Reshaping an antibody interface against coatomer subunit zeta

The target was coatomer subunit zeta from Albugo, a component of the COPI vesicle coat. The site was a largely helical surface, where a hydrophobic patch lay beside acidic side chains and an acidic loop.

The target sequence was: MLQCVFVHSERYGALLTRYFDISIPLHARKQLEAVVERWWKRKRQEIDGSDKVMMCNQSYVLIRFLGELRVTLVGTGEYDEFVLHDVMGVLSAFLTTQLKKLTESAFLENYAAVVISLDEIIQCSHWESTELVPSSTRT

The starting antibody Fv was: VH: EVQLVESGGGLVQPGRSLKLSCLASGSAFSSLSAKWIRQAPGKGLEWVASISSNGNSIYYADTVKGRFTISRDNARNTLYLQMTSLRSEDTALYYCAAKDYSGTDIYKDFWGPGTVVTVSS VL: EIVLTQSPTTMAASPGEKVTLNCLASSSVMFITWYQQKSGASPKLWIYGSRLLGSGVPNRFSGSGSGTSYSLAISSMEAEDVATYYCLHYGSRSRLTFGAGTKLELK

Structure prediction before any mutation:
């Protein structure tokens, strides 16, 4: 399962914290966020444009830097390194198209549109394939 | 940009072994996941094996598991496929492919031209 | 394990015709990828994330679908679109599942 997506910037920290697995209690969410942040702080000296992968309590964590944005994906079970790379590729292309510039200001200016489109791309919006959905796929 | 060139294909008898190589040039091969994909004459594409960028995660199709070994040498920018116990069903054009997710504007993958493996008595 | 069923197996279209190629998954998937393979060439990434065009892909191409039913469409057939088109699912443990392909020919 894809558990969550985080977007961070250097200036503001967390810009987006989105959990798809609603069964994760608040304290576990804060613990995960803290573990990921501590790991990133140790690794930031190795910023070379490559994806960073770690394991955290049977979860796969993938981090990619997209301009001023740091995007984090967390997955379990079937959502291993390979699936997370594919999701990150789609999300990277989406953010690049939606924001035009990968800056924190562009992200914040487009926040509502980003969250709506994220739900369409990642959450079960595929299952809402009604007679109206085909007409909305022309964006 | 990454360029991939496969080599090591040829005609072999059933039950024999063959080792394929894929040389990468251009940008950093070591940051890419890599895979072997094959295509039998007049047939569709079939995934064979995959390896993570650091070499720590390796996966095989059920049809080749136990017979084929994928490996990589990042210092030499080379991907390998060691094939053993070859069967006539392994006859195919073998492609090396690598996937680059690091671009901000472009979703890219890279394929070589392939190397032909023929397993015939 | 996911199985992808492509239809039709072969299709012929005249220049200017609208073309639709179908891909049916055996169970729900998040994304479908499409590859184009011209005769004698390596496959090329065509559509990813079910609807996003690959690099250099003409805007006459589009992808759509969700759940189990996906399609690739060409709004106006051109001679250069003659190829075999494969749908693909990226699964866990790097399992790649290909459809059998649809061969698109010029009528």
């Amino acid at each position: 399962m894809l558990q969550c997506v985080f977007v961070h910037s250097e200036r503001y920290g967390a810009l987006l914290t989105r959990y798809f697995d609603i069964s994760i209690p608040l304290h576990a969410r804060k613990q995960l966020e803290a573990v990921v942040e501590r790991w990133w702080k140790r690794k930031r000296q190795e910023i070379d444009g490559s994806d960073k992968v770690m394991m955290c309590n049977q979860s796969y964590v993938l981090i990619r830097f997209l301009g001023e944005l740091r995007v984090t994906l967390v997955g379990t079970g079937e959502y291993d390194e390979f699936v997370l790379h594919d999701v990150m590729g789609v999300l990277s292309a989406f953010l690049t198209t939606q924001l035009k510039k990968l800056t924190e200001s562009a992200f914040l200016e487009n926040y509502a549109a980003v969250v709506i489109s994220l739900d369409e791309i990642i959450q079960c919006s595929h299952w809402e394939s009604t007679e109206l959905v085909p007409s909305s796929t022309r964006t | 940009e990454v360029q991939l060139v496969e080599s090591g294909g040829g005609l072999v008898q059933p039950g024999r072994s063959l080792k394929l190589s894929c040389l990468a040039s251009g940008s950093a091969f070591s940051s890419l996941s890599a895979k072997w994909i094959r295509q039998a004459p007049g047939k569709g594409l079939e995934w064979v094996a995959s390896i993570s960028s650091n070499g720590n995660s390796i996966y095989y199709a059920d049809t080749v598991k136990g017979r084929f070994t994928i490996s990589r040498d990042n210092a030499r920018n080379t991907l390998y496929l060691q094939m053993t116990s070859l069967r006539s069903e392994d006859t195919a054009l073998y492609y090396c492919a690598a996937k680059d997710y690091s671009g901000t504007d472009i979703y890219k993958d890279f394929w070589g031209p392939g190397t032909v493996v023929t397993v015939s008595s | 394990e996911i199985v992808l069923t492509q239809s039709p197996t072969t299709m012929a279209a005249s220049p200017g015709e609208k073309v639709t190629l179908n891909c049916l998954a055996s169970s729900s998937v998040m994304f479908i990828t499409w590859y184009q393979q011209k005769s004698g060439a390596s496959p090329k990434l065509w559509i990813y994330g079910s609807r996003l065009l690959g690099s250099g892909v003409p805007n006459r191409f589009s992808g759509s679908g969700s759940g189990t039913s996906y399609s690739l469409a060409i709004s106006s057939m051109e001679a250069e679109d003659v190829a075999t088109y494969y749908c693909l699912h990226y699964g866990s443990r790097s399992r790649l599942t290909f459809g059998a392909g649809t061969k698109l020919e010029l009528k």

Nothing was measured at the bench: every structure and outcome was computed. Numbering is sequential along each chain; H: and L: mark the antibody's heavy and light chains, and unprefixed residues belong to the target. Each design was built on the best so far, called the template, and compared with it.

At the start, H:Y107 hydrogen-bonded to D86, with L:Y90 against the same residue. L:F31 and L:Y48 covered the patch around V90, while H:S57, H:Y59 and L:S94 surrounded F82. L:R51 formed a salt bridge with E120.

The first design, H:Y101F/L:S28D/L:S94R, ranked far worse. In the template, H:Y101 of CDR-H3 lay against H85 and bonded through its backbone to R64, L:S94 met F82, and L:S28 had no stable partner. The variant could not be placed reliably, so its contacts were unknown, though a long, charged arginine may have fitted poorly beside F82.

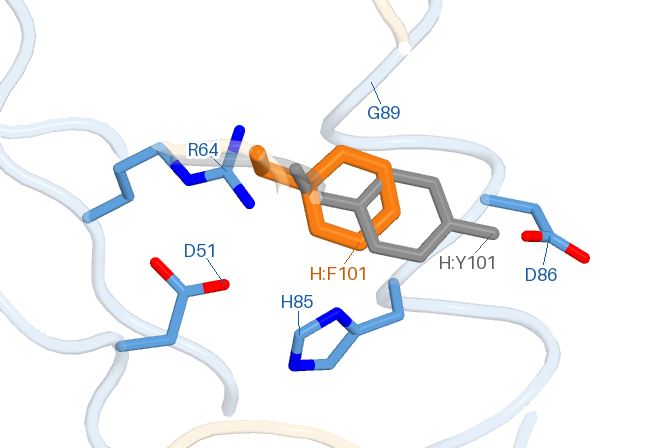
H:Y101F is shown near R64, H85 and D86, with the old side chain gray, the new one orange and target residues blue. Here and below, any dashes link polar atoms that lie close in one sampled model; some don't hold up in repeat predictions, and the text doesn't count them.

Next, H:S52N/H:D105Y/L:L52I was predicted to be tolerated, without gain. The CDR-H2 asparagine grazed F82, the CDR-H3 tyrosine took over the aspartate's contact with T96, and the CDR-L2 isoleucine brushed V90 but no longer A93. H:T104 lost its backbone hydrogen bond to T96. The template stayed.

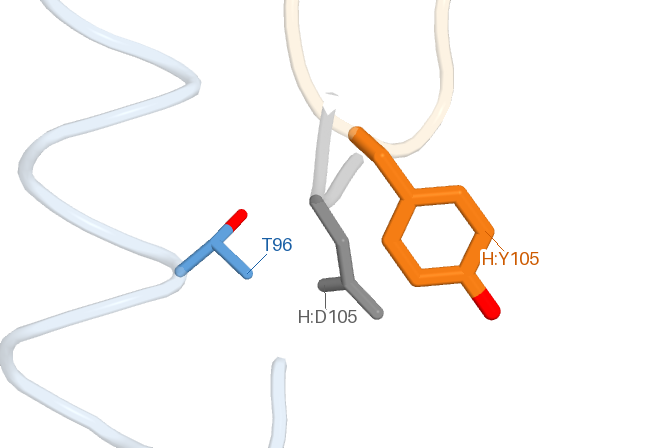
H:D105Y is shown beside T96.

H:S50H/L:G49S was far inferior by the score. H:S50 had made no lasting contact, and L:G49 in CDR-L2 had just reached V90. No dependable arrangement emerged; both changes added bulk, perhaps where there was little room.

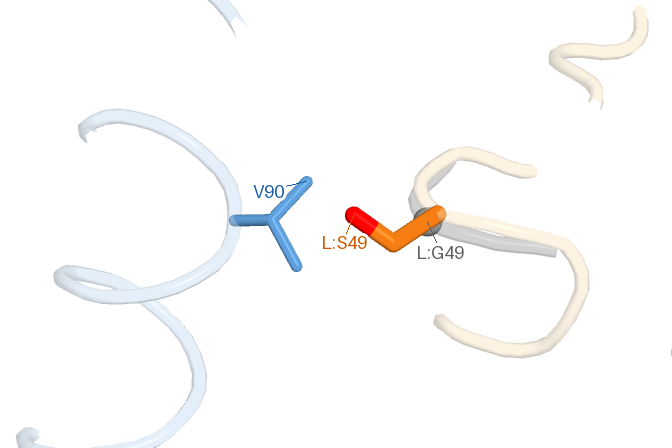
L:G49S is overlaid on the template's pose near V90.

L:F31Y/L:Y48V/L:S94I ranked worse. The CDR-L1 tyrosine hydrogen-bonded to D86 and the V87 backbone but gave up the phenylalanine's contact with I121. The framework valine only skimmed V90, where tyrosine had covered V90 and A93, and L:I94 left F82. The antibody shifted, gaining heavy-chain bonds to D80 and E81 while losing backbone bonds to D80 and T96. New polar contacts apparently did not repay the lost packing.

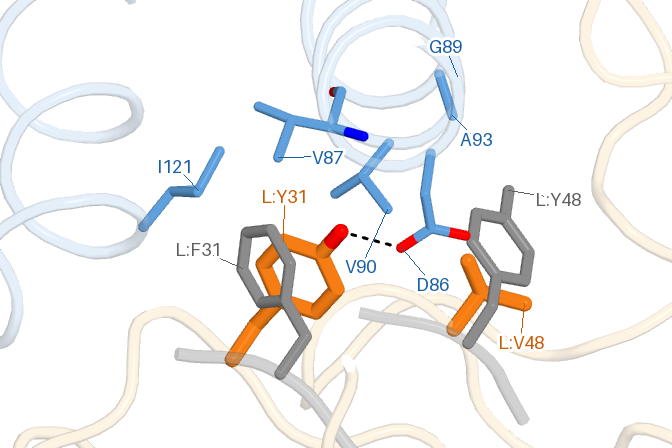
L:F31Y/L:Y48V is shown with D86, V87, V90, A93 and I121.

H:Y107R/L:R51Q was predicted to be severely damaging. It removed both the tyrosine bonded to D86 and the arginine paired with E120, and the complex became uncertain. Arginine near D86 might seem attractive, but it probably could not copy the ring's flat fit over G89.

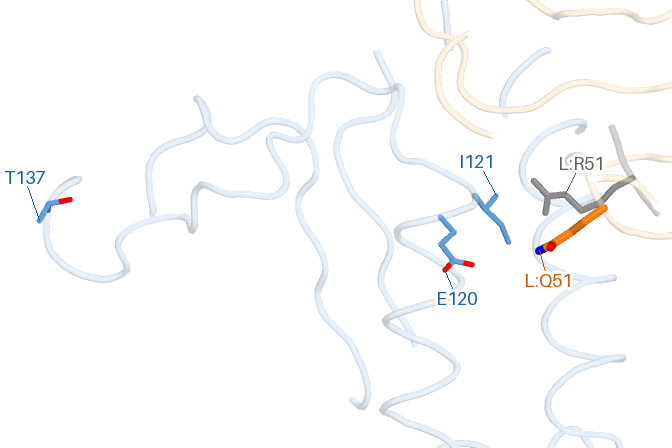
L:R51Q is shown with E120 and I121.

With H:S102D/L:M30N/L:R93N, the ranking fell steeply, and no convincing complex was found. L:M30 had rested on Y79, I122 and H126, the L:R93 backbone had bonded to D80, and H:S102 had grazed R64. A short, polar asparagine was plausibly a poor substitute for methionine on that largely nonpolar surface.

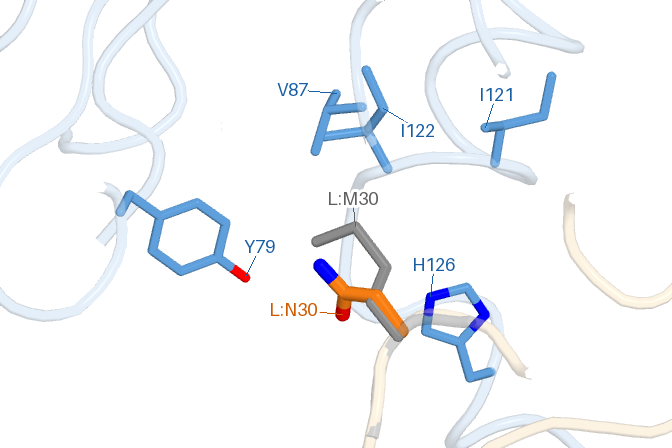
L:M30N is overlaid on the template's pose near Y79, I122 and H126.

L:S28E/L:S92N ranked far worse, with its position on the target unresolved. L:S92 in CDR-L3 had lain against E78, while L:S28 in CDR-L1 had no regular contact. Added negative charge may have been unwelcome near this acidic site.

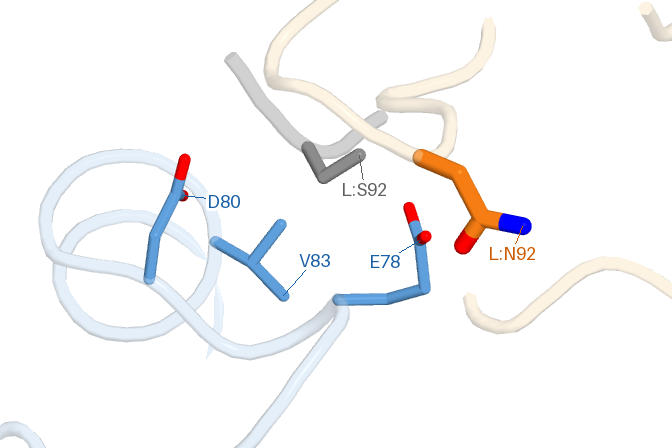
L:S92N is overlaid on the template's pose beside E78, D80 and V83.

H:S52D/H:K99I/L:Y90F was much inferior by the score and gave no trustworthy placement. Of the original residues, only L:Y90 had steadily touched the target, at D86. Adding an aspartate and removing a lysine again made the antibody more negative, a possible cause.

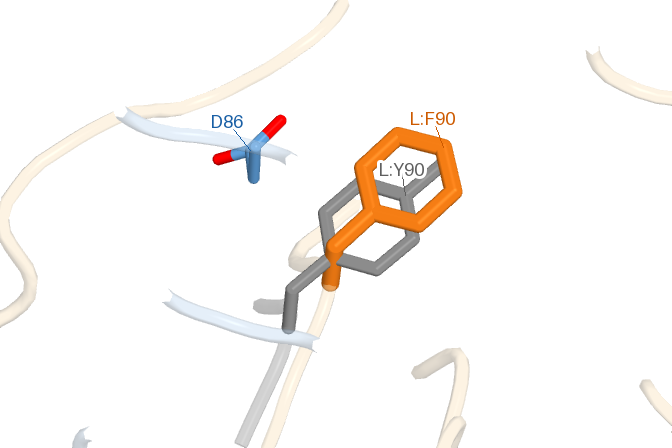
L:Y90F is shown beside D86.

H:S52N/H:D105Y ranked better and became the template. H:N52 settled against F82, which the serine had not held, whereas H:Y105 kept no steady contact and the H:T104 bond to T96 disappeared. Elsewhere in CDR-H3, H:K99 gained a salt bridge to D86 and H:Y107 reached V90, suggesting a useful trade of peripheral contacts for central ones. Only L:L52I separated this from the second design, so that change seemed to have offset the gain there.

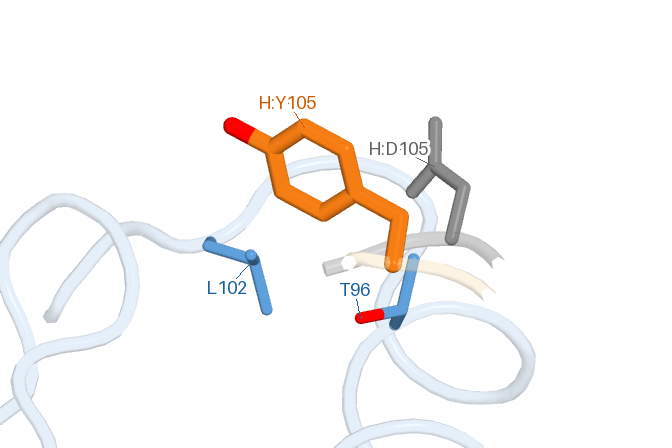
H:D105Y is shown with T96 and L102.

H:Y101K/L:S92N ranked about level and was not kept. Lysine lay against H85 as tyrosine had, and asparagine traded the serine's hydrogen bond to E78 for contact with both E78 and D80. The antibody shifted, bringing H:Y105 to L66 and L:M30 to S125 and H126. Since L:S92N was tolerated here, suspicion for its earlier result leaned toward L:S28E, although the templates differed.

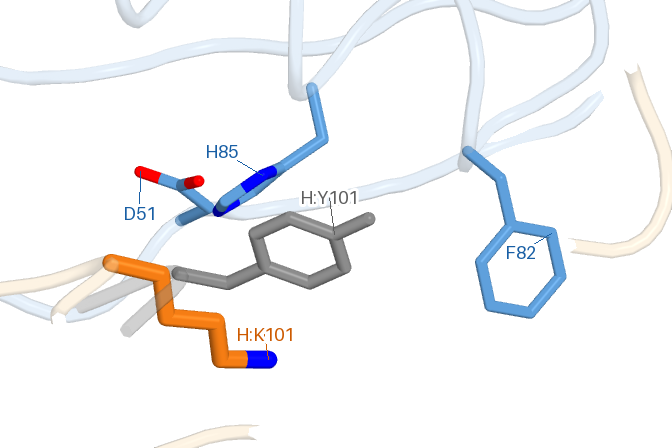
H:Y101K is shown with D51, F82 and H85.

For L:Y48F/L:G49N, the prediction was heavy damage, and the binding geometry was left in doubt. The pair removed the hydroxyl from the ring covering V90 and A93 and enlarged the neighboring glycine. Crowding near V90 was one possible explanation.

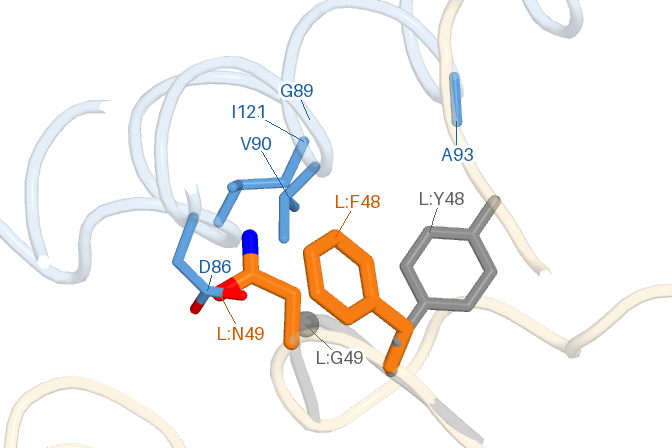
L:Y48F/L:G49N is overlaid on the template's pose near V90 and A93.

L:L52F/L:S92D was inferior by the score. Phenylalanine pressed against V90 and F94, which leucine had only brushed, and the heavy chain gained contacts with D80, E81 and F82. However, L:D92 lost the hydrogen bond to E78, and L:R93 lost its backbone bond to D80. Repulsion between the aspartate and the acidic loop may have outweighed the added packing.

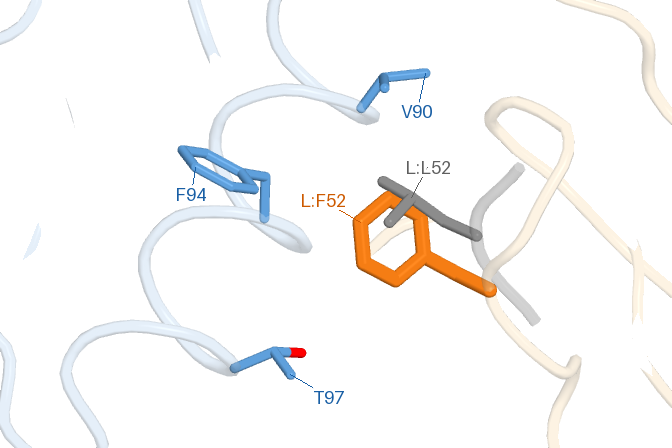
L:L52F is shown with V90, F94 and T97.

L:G49S/L:R93T ranked far worse and could not be positioned with confidence. The glycine beside V90 again acquired a side chain. Although L:R93 had bonded to D80 through its backbone, threonine could have altered that loop's shape, and it also removed a positive charge.

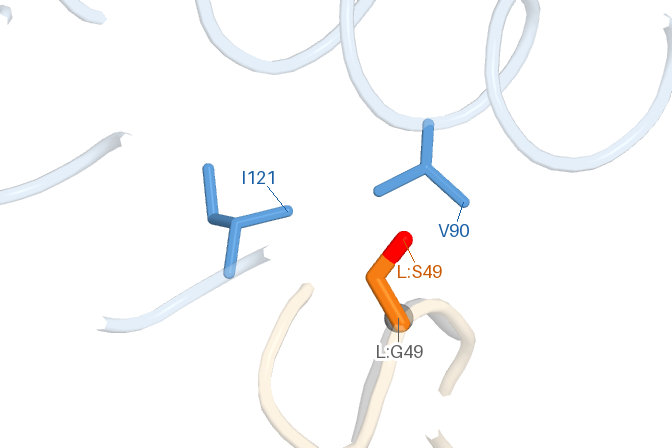
L:G49S is overlaid on the template's pose near V90 and I121.

H:S31R/L:G54A/L:S94A was predicted to be advantageous and was carried forward. L:A94 met F82 as serine had, while the changed residues in CDR-H1 and CDR-L2 had no steady target contact before or after. The contacts therefore did not explain the gain, though a small nonpolar group beside F82 or extra positive charge may have helped.

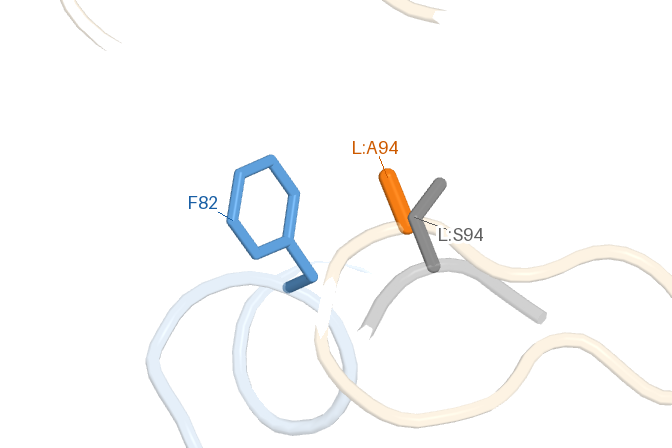
L:S94A is shown beside F82.

H:S102G/L:Y48D ranked far worse and yielded no reliable complex. H:S102 had only skimmed G49, D51 and R64, whereas L:Y48 had covered V90 and A93. A short, charged aspartate probably suited that hydrophobic patch poorly, though the glycine might also have loosened CDR-H3.

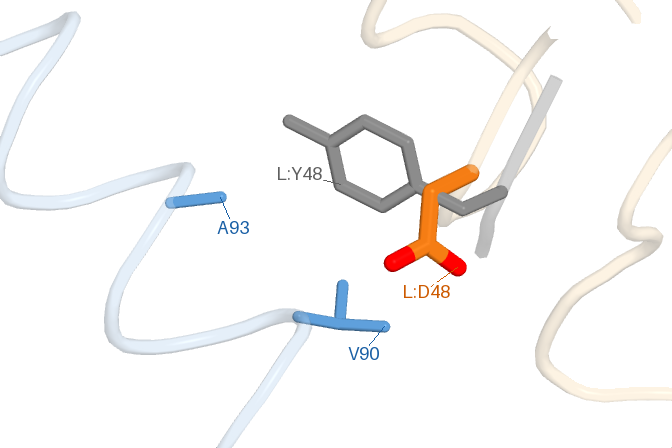
L:Y48D is shown with V90 and A93.

L:L52I/L:Y90L was superior by the score and became the template. Leucine in CDR-L3 kept the tyrosine's contact with D86, so an aromatic ring seemed unnecessary there, and isoleucine brushed A93 as well as V90. These small differences did not account for the improvement. L:L52I had not helped earlier, but neither change was tried alone here.

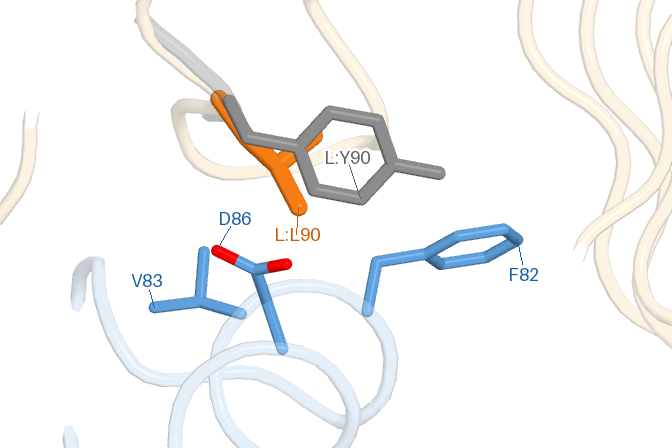
L:Y90L is shown with F82, V83 and D86.

L:M30I/L:G49L was predicted to be strongly damaging, and its placement was uncertain. Methionine had spanned target residues L2, Y79 and I122, which a shorter, branched isoleucine might not have reached, while leucine in place of glycine may have crowded V90.

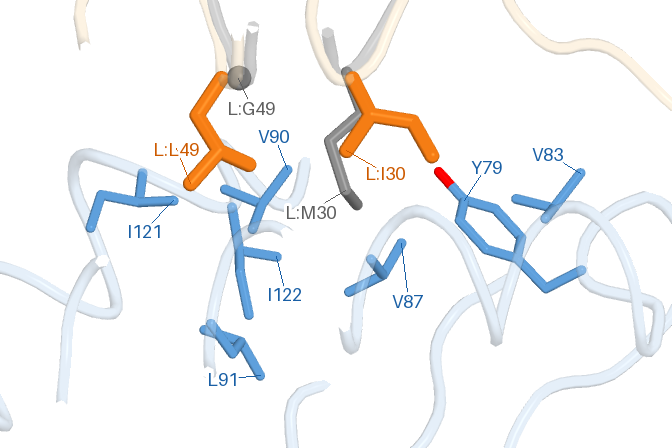
L:M30I/L:G49L is overlaid on the template's pose near Y79, V90, I121 and I122.

The best design overall carried H:S31R/H:S52N/H:D105Y/L:L52I/L:G54A/L:Y90L/L:S94A. It ranked far better than the start, with a confidently predicted interface.

Its sequence was: VH: EVQLVESGGGLVQPGRSLKLSCLASGSAFSRLSAKWIRQAPGKGLEWVASINSNGNSIYYADTVKGRFTISRDNARNTLYLQMTSLRSEDTALYYCAAKDYSGTYIYKDFWGPGTVVTVSS VL: EIVLTQSPTTMAASPGEKVTLNCLASSSVMFITWYQQKSGASPKLWIYGSRILASGVPNRFSGSGSGTSYSLAISSMEAEDVATYYCLHLGSRARLTFGAGTKLELK

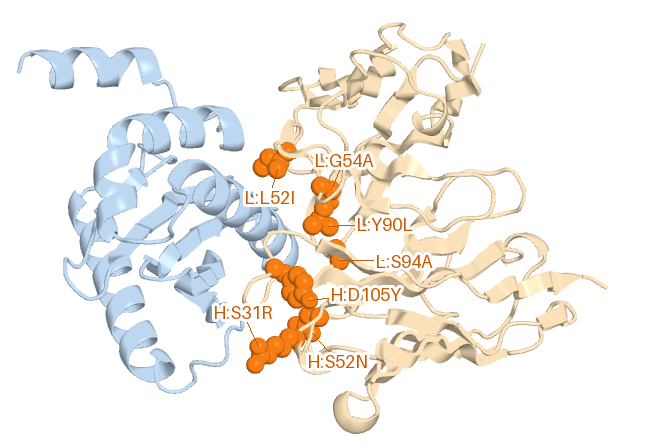
The final complex is shown with the target pale blue, the antibody pale orange and the side chains that differ from the start as orange spheres.

Taken together, the predictions favored broad hydrophobic cover from the light chain: aromatic L:F31 and L:Y48 over V87, V90, A93 and I121, and flexible L:M30 against Y79 and I122. Around F82 they favored H:N52, H:S57 and H:Y59, the first two also bonding to E81, with a small residue such as L:A94 alongside. The target's acidic groups were met by positive charges and hydrogen-bond donors: H:K99 and H:Y107 at D86, with L:L90 lying against it, and the L:R93 backbone at D80. Tyrosine or lysine served beside H85, and neutral serine or asparagine beside E78.

The predictions disfavored added negative charge, short or polar replacements on the hydrophobic patch, bulk in place of L:A94, and every tested replacement for L:G49. Because the changes came in groups, these preferences remained inferences rather than isolated effects.